Engineer: The target is a Microbacterium acylphosphatase: MRRVRVVVEGVVQGVGFRWSTARQAERRDVVGWVRNAGADRVEAELEGGSDAVDAVVDWMRQGPTGSRVDDIAIEEIAPTGATAFELRPSV

The starting antibody Fv, numbered sequentially along each chain, is: VH: QVQLQESGPGLVQPSQSLSITCTVSGFSVTRAEFHWVRQSPGKGLEWLGVILKAGITGYNAAFISRLSISKDNSKSQVFFKMNSLQTNDTAIYFCVRLEFGGEYTRYWGQGTLVTVSA VL: DVLMTQTPLSLPVSLGDQASISCRSSQTLLQSDGDTELEWYLQKPGQSPKLLIYKVSNRYSGVPDRFSGSGSGTDFTLKISRVEAADLGVYYCFQDNETPPTFGGGTKLEIK

Predicted starting complex, target first:
Amino acid sequence: MRRVRVVVEGVVQGVGFRWSTARQAERRDVVGWVRNAGADRVEAELEGGSDAVDAVVDWMRQGPTGSRVDDIAIEEIAPTGATAFELRPSV
Amino acid sequence: QVQLQESGPGLVQPSQSLSITCTVSGFSVTRAEFHWVRQSPGKGLEWLGVILKAGITGYNAAFISRLSISKDNSKSQVFFKMNSLQTNDTAIYFCVRLEFGGEYTRYWGQGTLVTVSA
Amino acid sequence: DVLMTQTPLSLPVSLGDQASISCRSSQTLLQSDGDTELEWYLQKPGQSPKLLIYKVSNRYSGVPDRFSGSGSGTDFTLKISRVEAADLGVYYCFQDNETPPTFGGGTKLEIK
Repeated sequence: MRRVRVVVEGVVQGVGFRWSTARQAERRDVVGWVRNAGADRVEAELEGGSDAVDAVVDWMRQGPTGSRVDDIAIEEIAPTGATAFELRPSV
Repeated sequence: QVQLQESGPGLVQPSQSLSITCTVSGFSVTRAEFHWVRQSPGKGLEWLGVILKAGITGYNAAFISRLSISKDNSKSQVFFKMNSLQTNDTAIYFCVRLEFGGEYTRYWGQGTLVTVSA
Repeated sequence: DVLMTQTPLSLPVSLGDQASISCRSSQTLLQSDGDTELEWYLQKPGQSPKLLIYKVSNRYSGVPDRFSGSGSGTDFTLKISRVEAADLGVYYCFQDNETPPTFGGGTKLEIK
């Protein structure tokens, strides 16, 4: 099990980024959470098998139709044993 | 045996709201995502939106301003609501269950015809 | 939106013929992990669509082996090696690589 913290920045809010990330995660049995942050960021934590986490991250580099990802930051963090993927409140 | 059964109003007047209930039997609503698709005479099939396993929703941008999807896990029901109907919203509306896990599955309801007419 | 173009629109056959249906997408259907979410459905009159093929080439449970799917990128094909009466109806391709998921316009398989 591997867990990462991901922050994407750009035109990433109001374009279906959060629900699309959640769907990509659920399809691959990746758990964690996603939220909007500020005016121009989406933050997530992704936990699962290394290849599955990489697939979700790679999807987040592109984002959904209508988005523009200008920057992505990825940090390895300790797995938490989470059991589901959730949408968290915006910050 | 999986069954998805849509229940809707049949006839709706323009500008009114549409509510459809999809009743799910044979499977848990918490283990699948549920999609809504409509089929118009002559237009073919259009995807409308989805509710994910954890209850997160996504919508087709063309419908996002007037569409909401929800579910009640304890009743095994998925709900579809669309506001401000017009005559070009006349279609057969389907709920579709999709599971990706060990077995790739897609189950469609029989559909419910909604006619929008003055 | 990804446009899915099916050809032909109508495919008249005799029973026992081989049939071939083409689906072309307006952009490459490849996810970052190499998957292509391309499906084929059959809809008979008065029925809901039924899944035949998923992820380009995998037959859905209970689908006879005379159905096969192939393709990559933007070009996809469904073949039926020996058409039976139960195979008549409208075939749709469908992509779920990009939001919104989109359907082809359909190909009607009908008796000559």

What does the site look like?

Analyst: Every structure and binding outcome here is computed, not measured. I call antibody residues heavy or light; the rest are the target's. The site centers on a helix carrying Trp19, Ala22, Arg23, Glu26, Arg27 and Arg28. Heavy CDR-H2 lies along it, and heavy Phe100 rests against Arg27. Heavy Glu33 and light Asp96 form salt bridges with Arg23, and light Asp33 with Arg28.

Engineer: How does heavy F100Q + light D33E + light T99H rank against the starting design?

Analyst: About level in predicted binding, so the start remains the parent sequence. Light His99 adds a hydrogen bond to Trp19, and heavy Gln100 still meets Arg27, but light Glu33 loses the Arg28 salt bridge. Gains and losses may cancel.

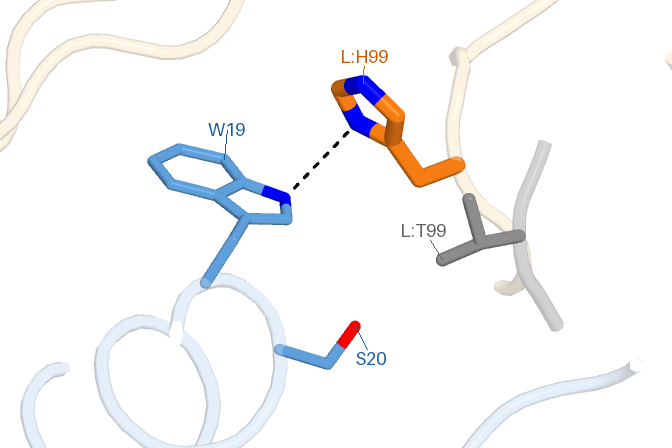
Light T99H near Trp19 and Ser20, with the old side chain gray, the new orange and target residues blue. The close-ups each come from a single predicted structure, whose polar contacts are dashed; the discussion ignores those that don't recur across predictions.

Engineer: Is weaker binding expected from heavy L52V + heavy T57E + heavy F100D + light S32G?

Analyst: Yes, weaker binding is predicted. The shorter heavy Val52 no longer reaches Ala22, and heavy Asp100 only grazes Arg27, where the ring lay against it. The Arg28 salt bridge also goes. Thinner packing is a plausible cause.

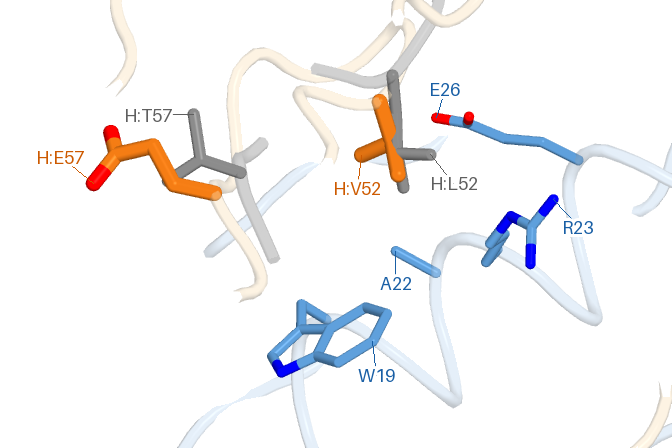
Heavy L52V + heavy T57E with Trp19, Ala22, Arg23 and Glu26.

Engineer: Tell me plainly whether heavy L52A + heavy T57I + heavy G58R helps or harms.

Analyst: It harms predicted binding badly. No reliable bound arrangement emerges, so new contacts can't be read. Shrinking heavy Leu52 may remove support from the helix, while arginine may crowd Trp19.

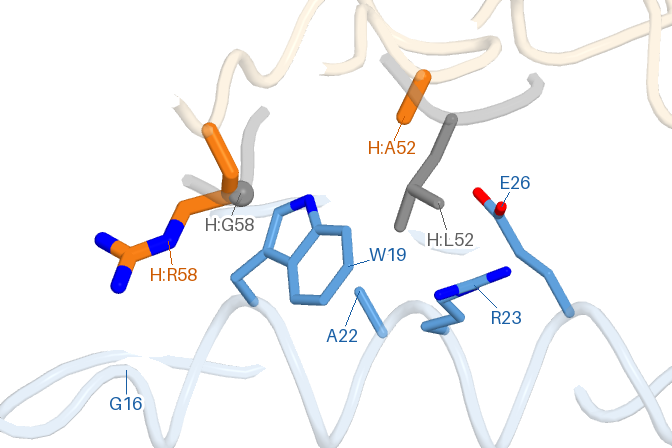
Heavy L52A + heavy G58R with Trp19, Ala22, Arg23 and Glu26.

Engineer: Does heavy L98F + heavy F100H + light D33G + light D96A improve predicted binding, or is it a liability?

Analyst: It's a large predicted liability. Heavy His100 hydrogen-bonds to the backbone of Glu26 and Arg27, but the light swaps remove salt bridges to Arg28 and Arg23. Losing both acids probably outweighs that gain.

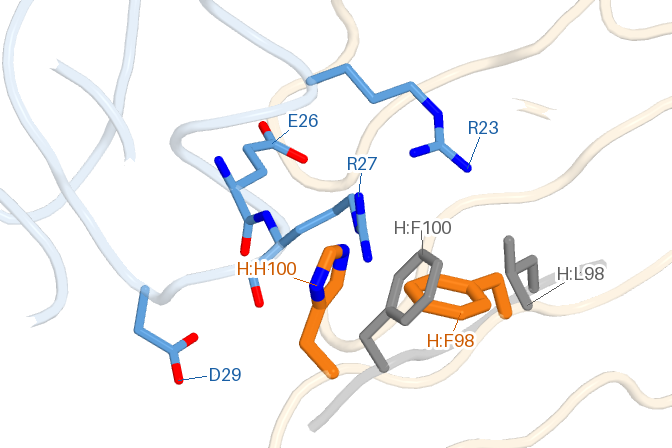
Heavy F100H + heavy L98F with Arg23, Glu26, Arg27 and Asp29.

Engineer: Is heavy E99Q + heavy G101V + light E37Y + light T99H predicted to bind less well than the parent sequence?

Analyst: No, it's predicted to bind better, and becomes the parent sequence. In CDR-H3, Val101 reaches Asp29, which glycine didn't, while Gln99 stays clear of the target. Light Tyr37 lies against Arg27, previously just brushed, and light His99 keeps contact with Trp19. The broader packing may explain it.

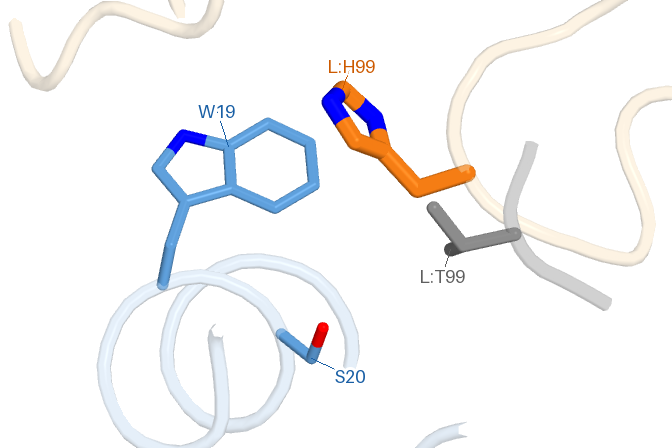
Light T99H with Trp19 and Ser20.

Engineer: Does heavy A54S + heavy F100Y + light D33N weaken or strengthen modelled binding?

Analyst: It strengthens predicted binding, and all three swaps carry forward. Heavy Ser54 adds a side-chain hydrogen bond to Glu26. Heavy Tyr100 keeps the ring against Arg27 and bonds to Arg23. Light Asn33 trades the Arg28 salt bridge for a bond to the Ala55 backbone and contact with Asp58, where a neutral amide plausibly suits better than an acid.

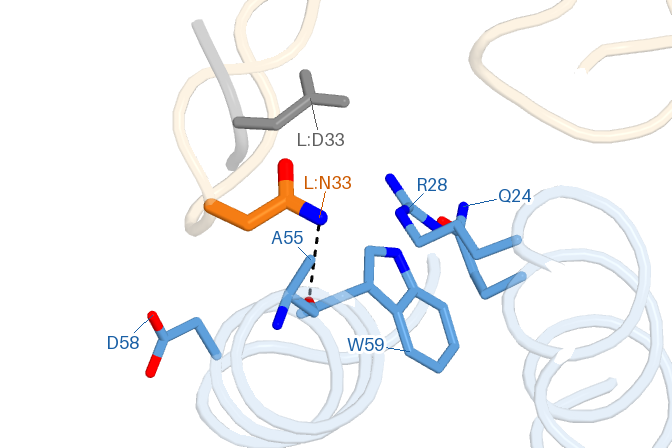
Light D33N with Arg28, Ala55, Asp58 and Trp59.

Engineer: Where does heavy F34M + light D35E + light N97S rank?

Analyst: Below the parent sequence, by prediction. Light Asp35 has a salt bridge to Arg28 that the longer glutamate fails to keep, suggesting that reach matters as well as charge. The other two positions make no lasting contact, though heavy Ile56 slips off Trp19, Phe85 and Glu86.

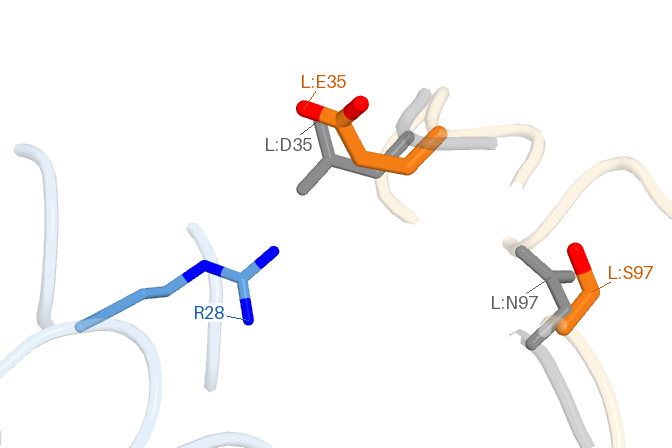
Light D35E + light N97S with Arg28.

Engineer: Is weaker binding predicted for heavy K53Y + heavy V101H + light D96E?

Analyst: Yes, much weaker binding is expected. Heavy Tyr53 gives up lysine's salt bridge to Asp29. Heavy His101 bonds to Asp29 but leaves Arg28. Light Glu96 keeps the Arg27 salt bridge and loses the one to Arg23. New charge pairs elsewhere apparently don't compensate.

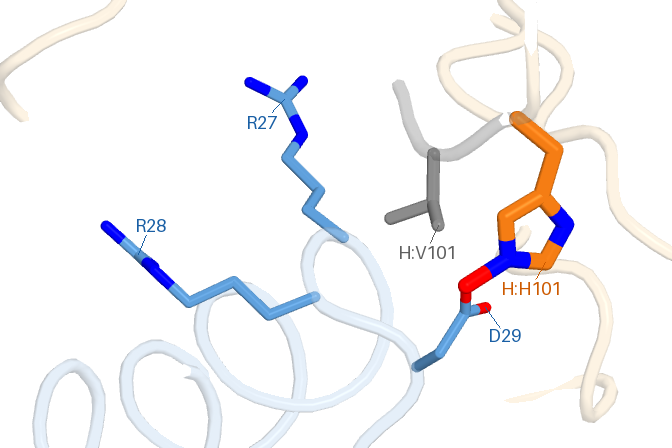
Heavy V101H with Arg27, Arg28 and Asp29.

Engineer: Plainly, does heavy E33D + light Q27L + light S32Y + light Y37F help or harm?

Analyst: It does considerable harm in the prediction. Heavy Asp33 loses the Arg23 salt bridge and sits near the like-charged Glu26. The light swaps remove hydrogen bonds from position 27 to Thr65, from 32 to the Asp58 and Trp59 backbone, and from 37 to Arg28. The added packing by light Tyr32 seems a poor substitute.

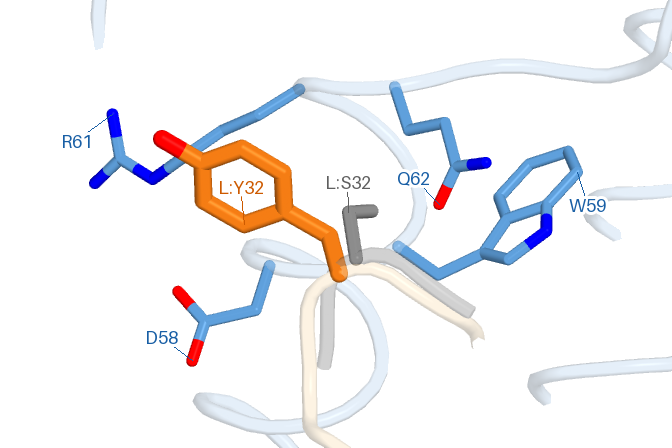
Light S32Y with Asp58, Trp59, Arg61 and Gln62.

Engineer: Is heavy L98Y + heavy T105S + heavy R106A an improvement or a liability?

Analyst: It's a predicted improvement, and the new parent sequence. None of these CDR-H3 positions holds a target contact before or after, so contacts don't explain it. Heavy Arg106 lies near Arg23 in the starting design, so removing its charge might help, as might a change in loop shape.

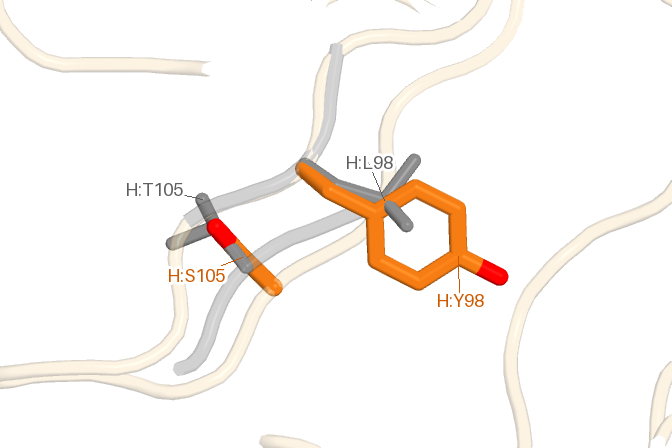
Heavy L98Y + heavy T105S, with no target residue near enough to draw.

Engineer: Would heavy L52M + light Q31N + light E98F be expected to bind less well?

Analyst: Yes, less well, as modelled. Heavy Met52 and light Asn31 keep their predecessors' partners, but light Phe98 cannot make glutamate's hydrogen bonds to Thr65. Heavy Val50 and heavy Ile56 also leave Trp19. Either loss could be responsible.

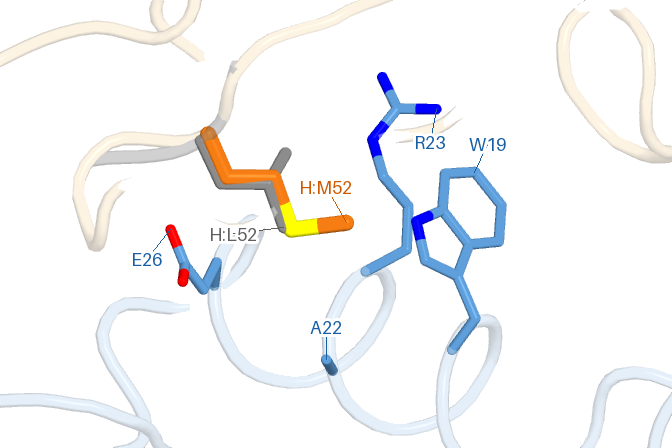
Heavy L52M with Trp19, Ala22, Arg23 and Glu26.

Engineer: Is computed binding weakened or strengthened by heavy V101Y + light Y37Q + light E98Y?

Analyst: Greatly weakened, the prediction says. Heavy Tyr101 retains Asp29 but not Arg28, and light Gln37 loses the hydrogen bond to that same arginine. Light Tyr98 hardly meets Thr65, again suggesting that an aromatic ring can't stand in for this glutamate.

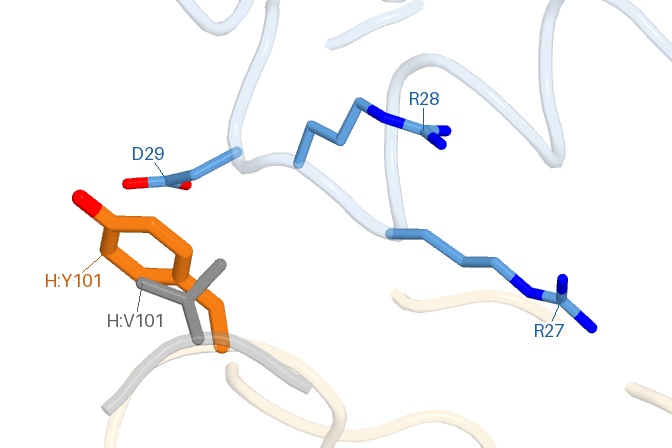
Heavy V101Y with Arg27, Arg28 and Asp29.

Engineer: How should light N33F + light Y37I + light D96I + light P101L be ranked?

Analyst: Far below the parent sequence in predicted binding. Light Ile96 forfeits the salt bridges to Arg23 and Arg27, and light Ile37 only skims Arg27. Light Phe33 keeps its packing but loses the Ala55 hydrogen bond. Hydrophobic side chains seem ill suited to these polar partners.

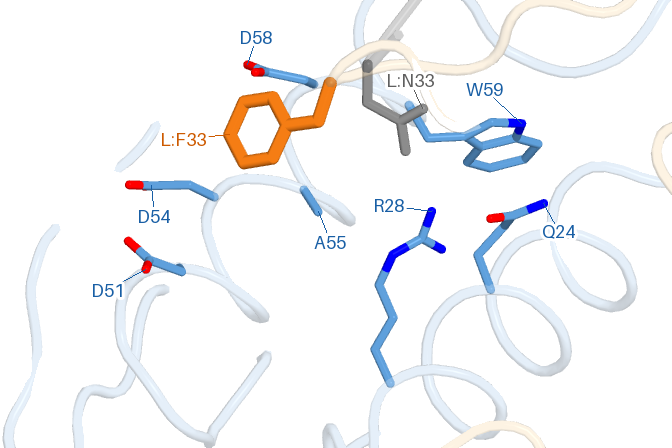
Light N33F with Asp54, Ala55, Asp58 and Trp59.

Engineer: Is light N33T + light Y37D + light D96I expected to bind less well?

Analyst: Yes, weaker binding is predicted. Light Asp37 gains a salt bridge to Arg27 but drops the bond to Arg28, and light Thr33 loses Ala55. With light Ile96, Arg23 again loses both its salt bridges, including the one from heavy Glu33. Relocating the acid apparently isn't enough.

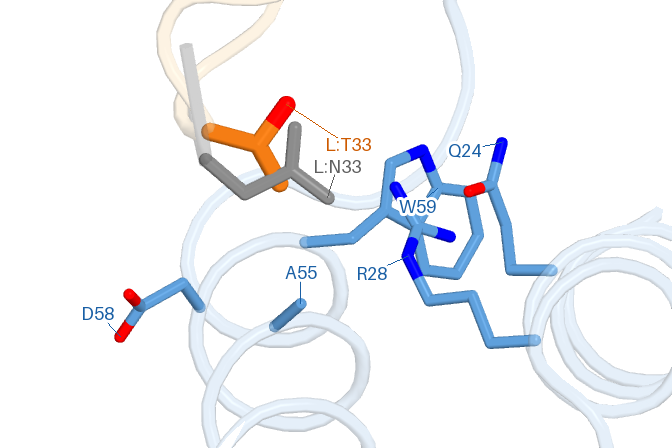
Light N33T with Arg28, Ala55, Asp58 and Trp59.

Engineer: Does heavy E33Y + heavy G58I + light S32L help or harm?

Analyst: It harms predicted binding severely. Heavy Tyr33 exchanges the Arg23 salt bridge for bonds to the Glu26 and Arg27 backbone. Heavy Ile58 reaches Trp19, but heavy Val50 and heavy Leu52 lose it, perhaps through crowding. Light Leu32 lacks serine's bonds to the Asp58 and Trp59 backbone.

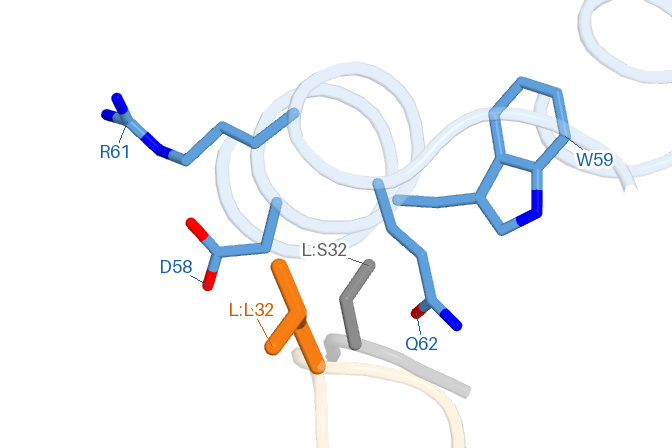
Light S32L with Asp58, Trp59, Arg61 and Gln62.

Engineer: Does heavy Y100D + heavy V101R + light D96W improve modelled binding, or is it a liability?

Analyst: It's a serious predicted liability, with no trustworthy bound structure to inspect. The swaps remove a ring and an acid that both engage Arg23 and Arg27, and put a positive charge where valine meets Arg28. Any of these could contribute.

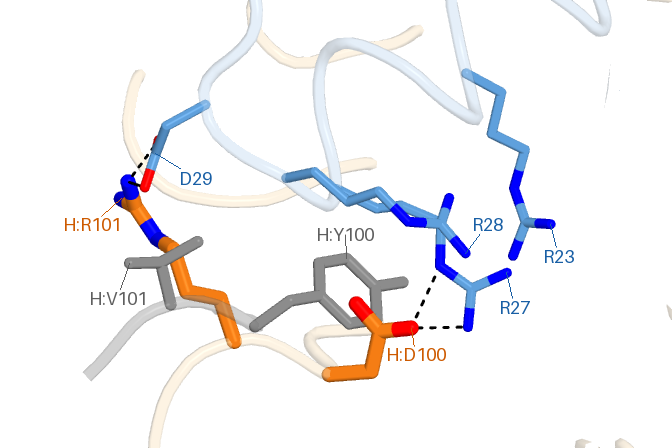
Heavy V101R + heavy Y100D with Arg23, Arg27, Arg28 and Asp29.

Engineer: Which design comes out best overall?

Analyst: The one carrying heavy A54S + L98Y + E99Q + F100Y + G101V + T105S + R106A and light D33N + E37Y + T99H. It is predicted to bind far better than the start, with a confidently modelled interface.

Its sequence is: VH: QVQLQESGPGLVQPSQSLSITCTVSGFSVTRAEFHWVRQSPGKGLEWLGVILKSGITGYNAAFISRLSISKDNSKSQVFFKMNSLQTNDTAIYFCVRYQYVGEYSAYWGQGTLVTVSA VL: DVLMTQTPLSLPVSLGDQASISCRSSQTLLQSNGDTYLEWYLQKPGQSPKLLIYKVSNRYSGVPDRFSGSGSGTDFTLKISRVEAADLGVYYCFQDNEHPPTFGGGTKLEIK

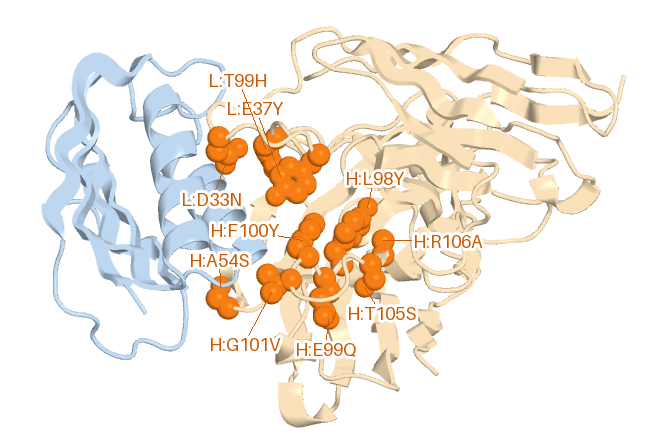
The whole final complex, target pale blue and binder pale orange, with side chains that differ from the start as orange spheres.

Engineer: What does this target want from a binder?

Analyst: Every variant combines swaps, so individual roles are inferred. The predictions favor acids of the right length facing Arg23, Arg27 and Arg28: heavy Glu33, light Asp96 and light Asp35. They favor tyrosines at heavy 100 and light 37, whose rings lie against Arg27 while their hydroxyls can bond to neighboring arginines. Around Trp19, they favor aliphatic heavy Val50, Leu52 and Ile56, alongside light His99. Glu26 and Asp29 suit heavy Lys53, Ser54 and the compact Val101. Small polar light Ser32 and Asn33 fit the backbone from Ala55 to Trp59, and light Gln27 and Glu98 hold Thr65.

The predictions argue against removing or resizing those acids, shrinking heavy Leu52, adding bulk at heavy 58 or 101, and replacing the light chain's hydrogen-bonding side chains with hydrophobic ones.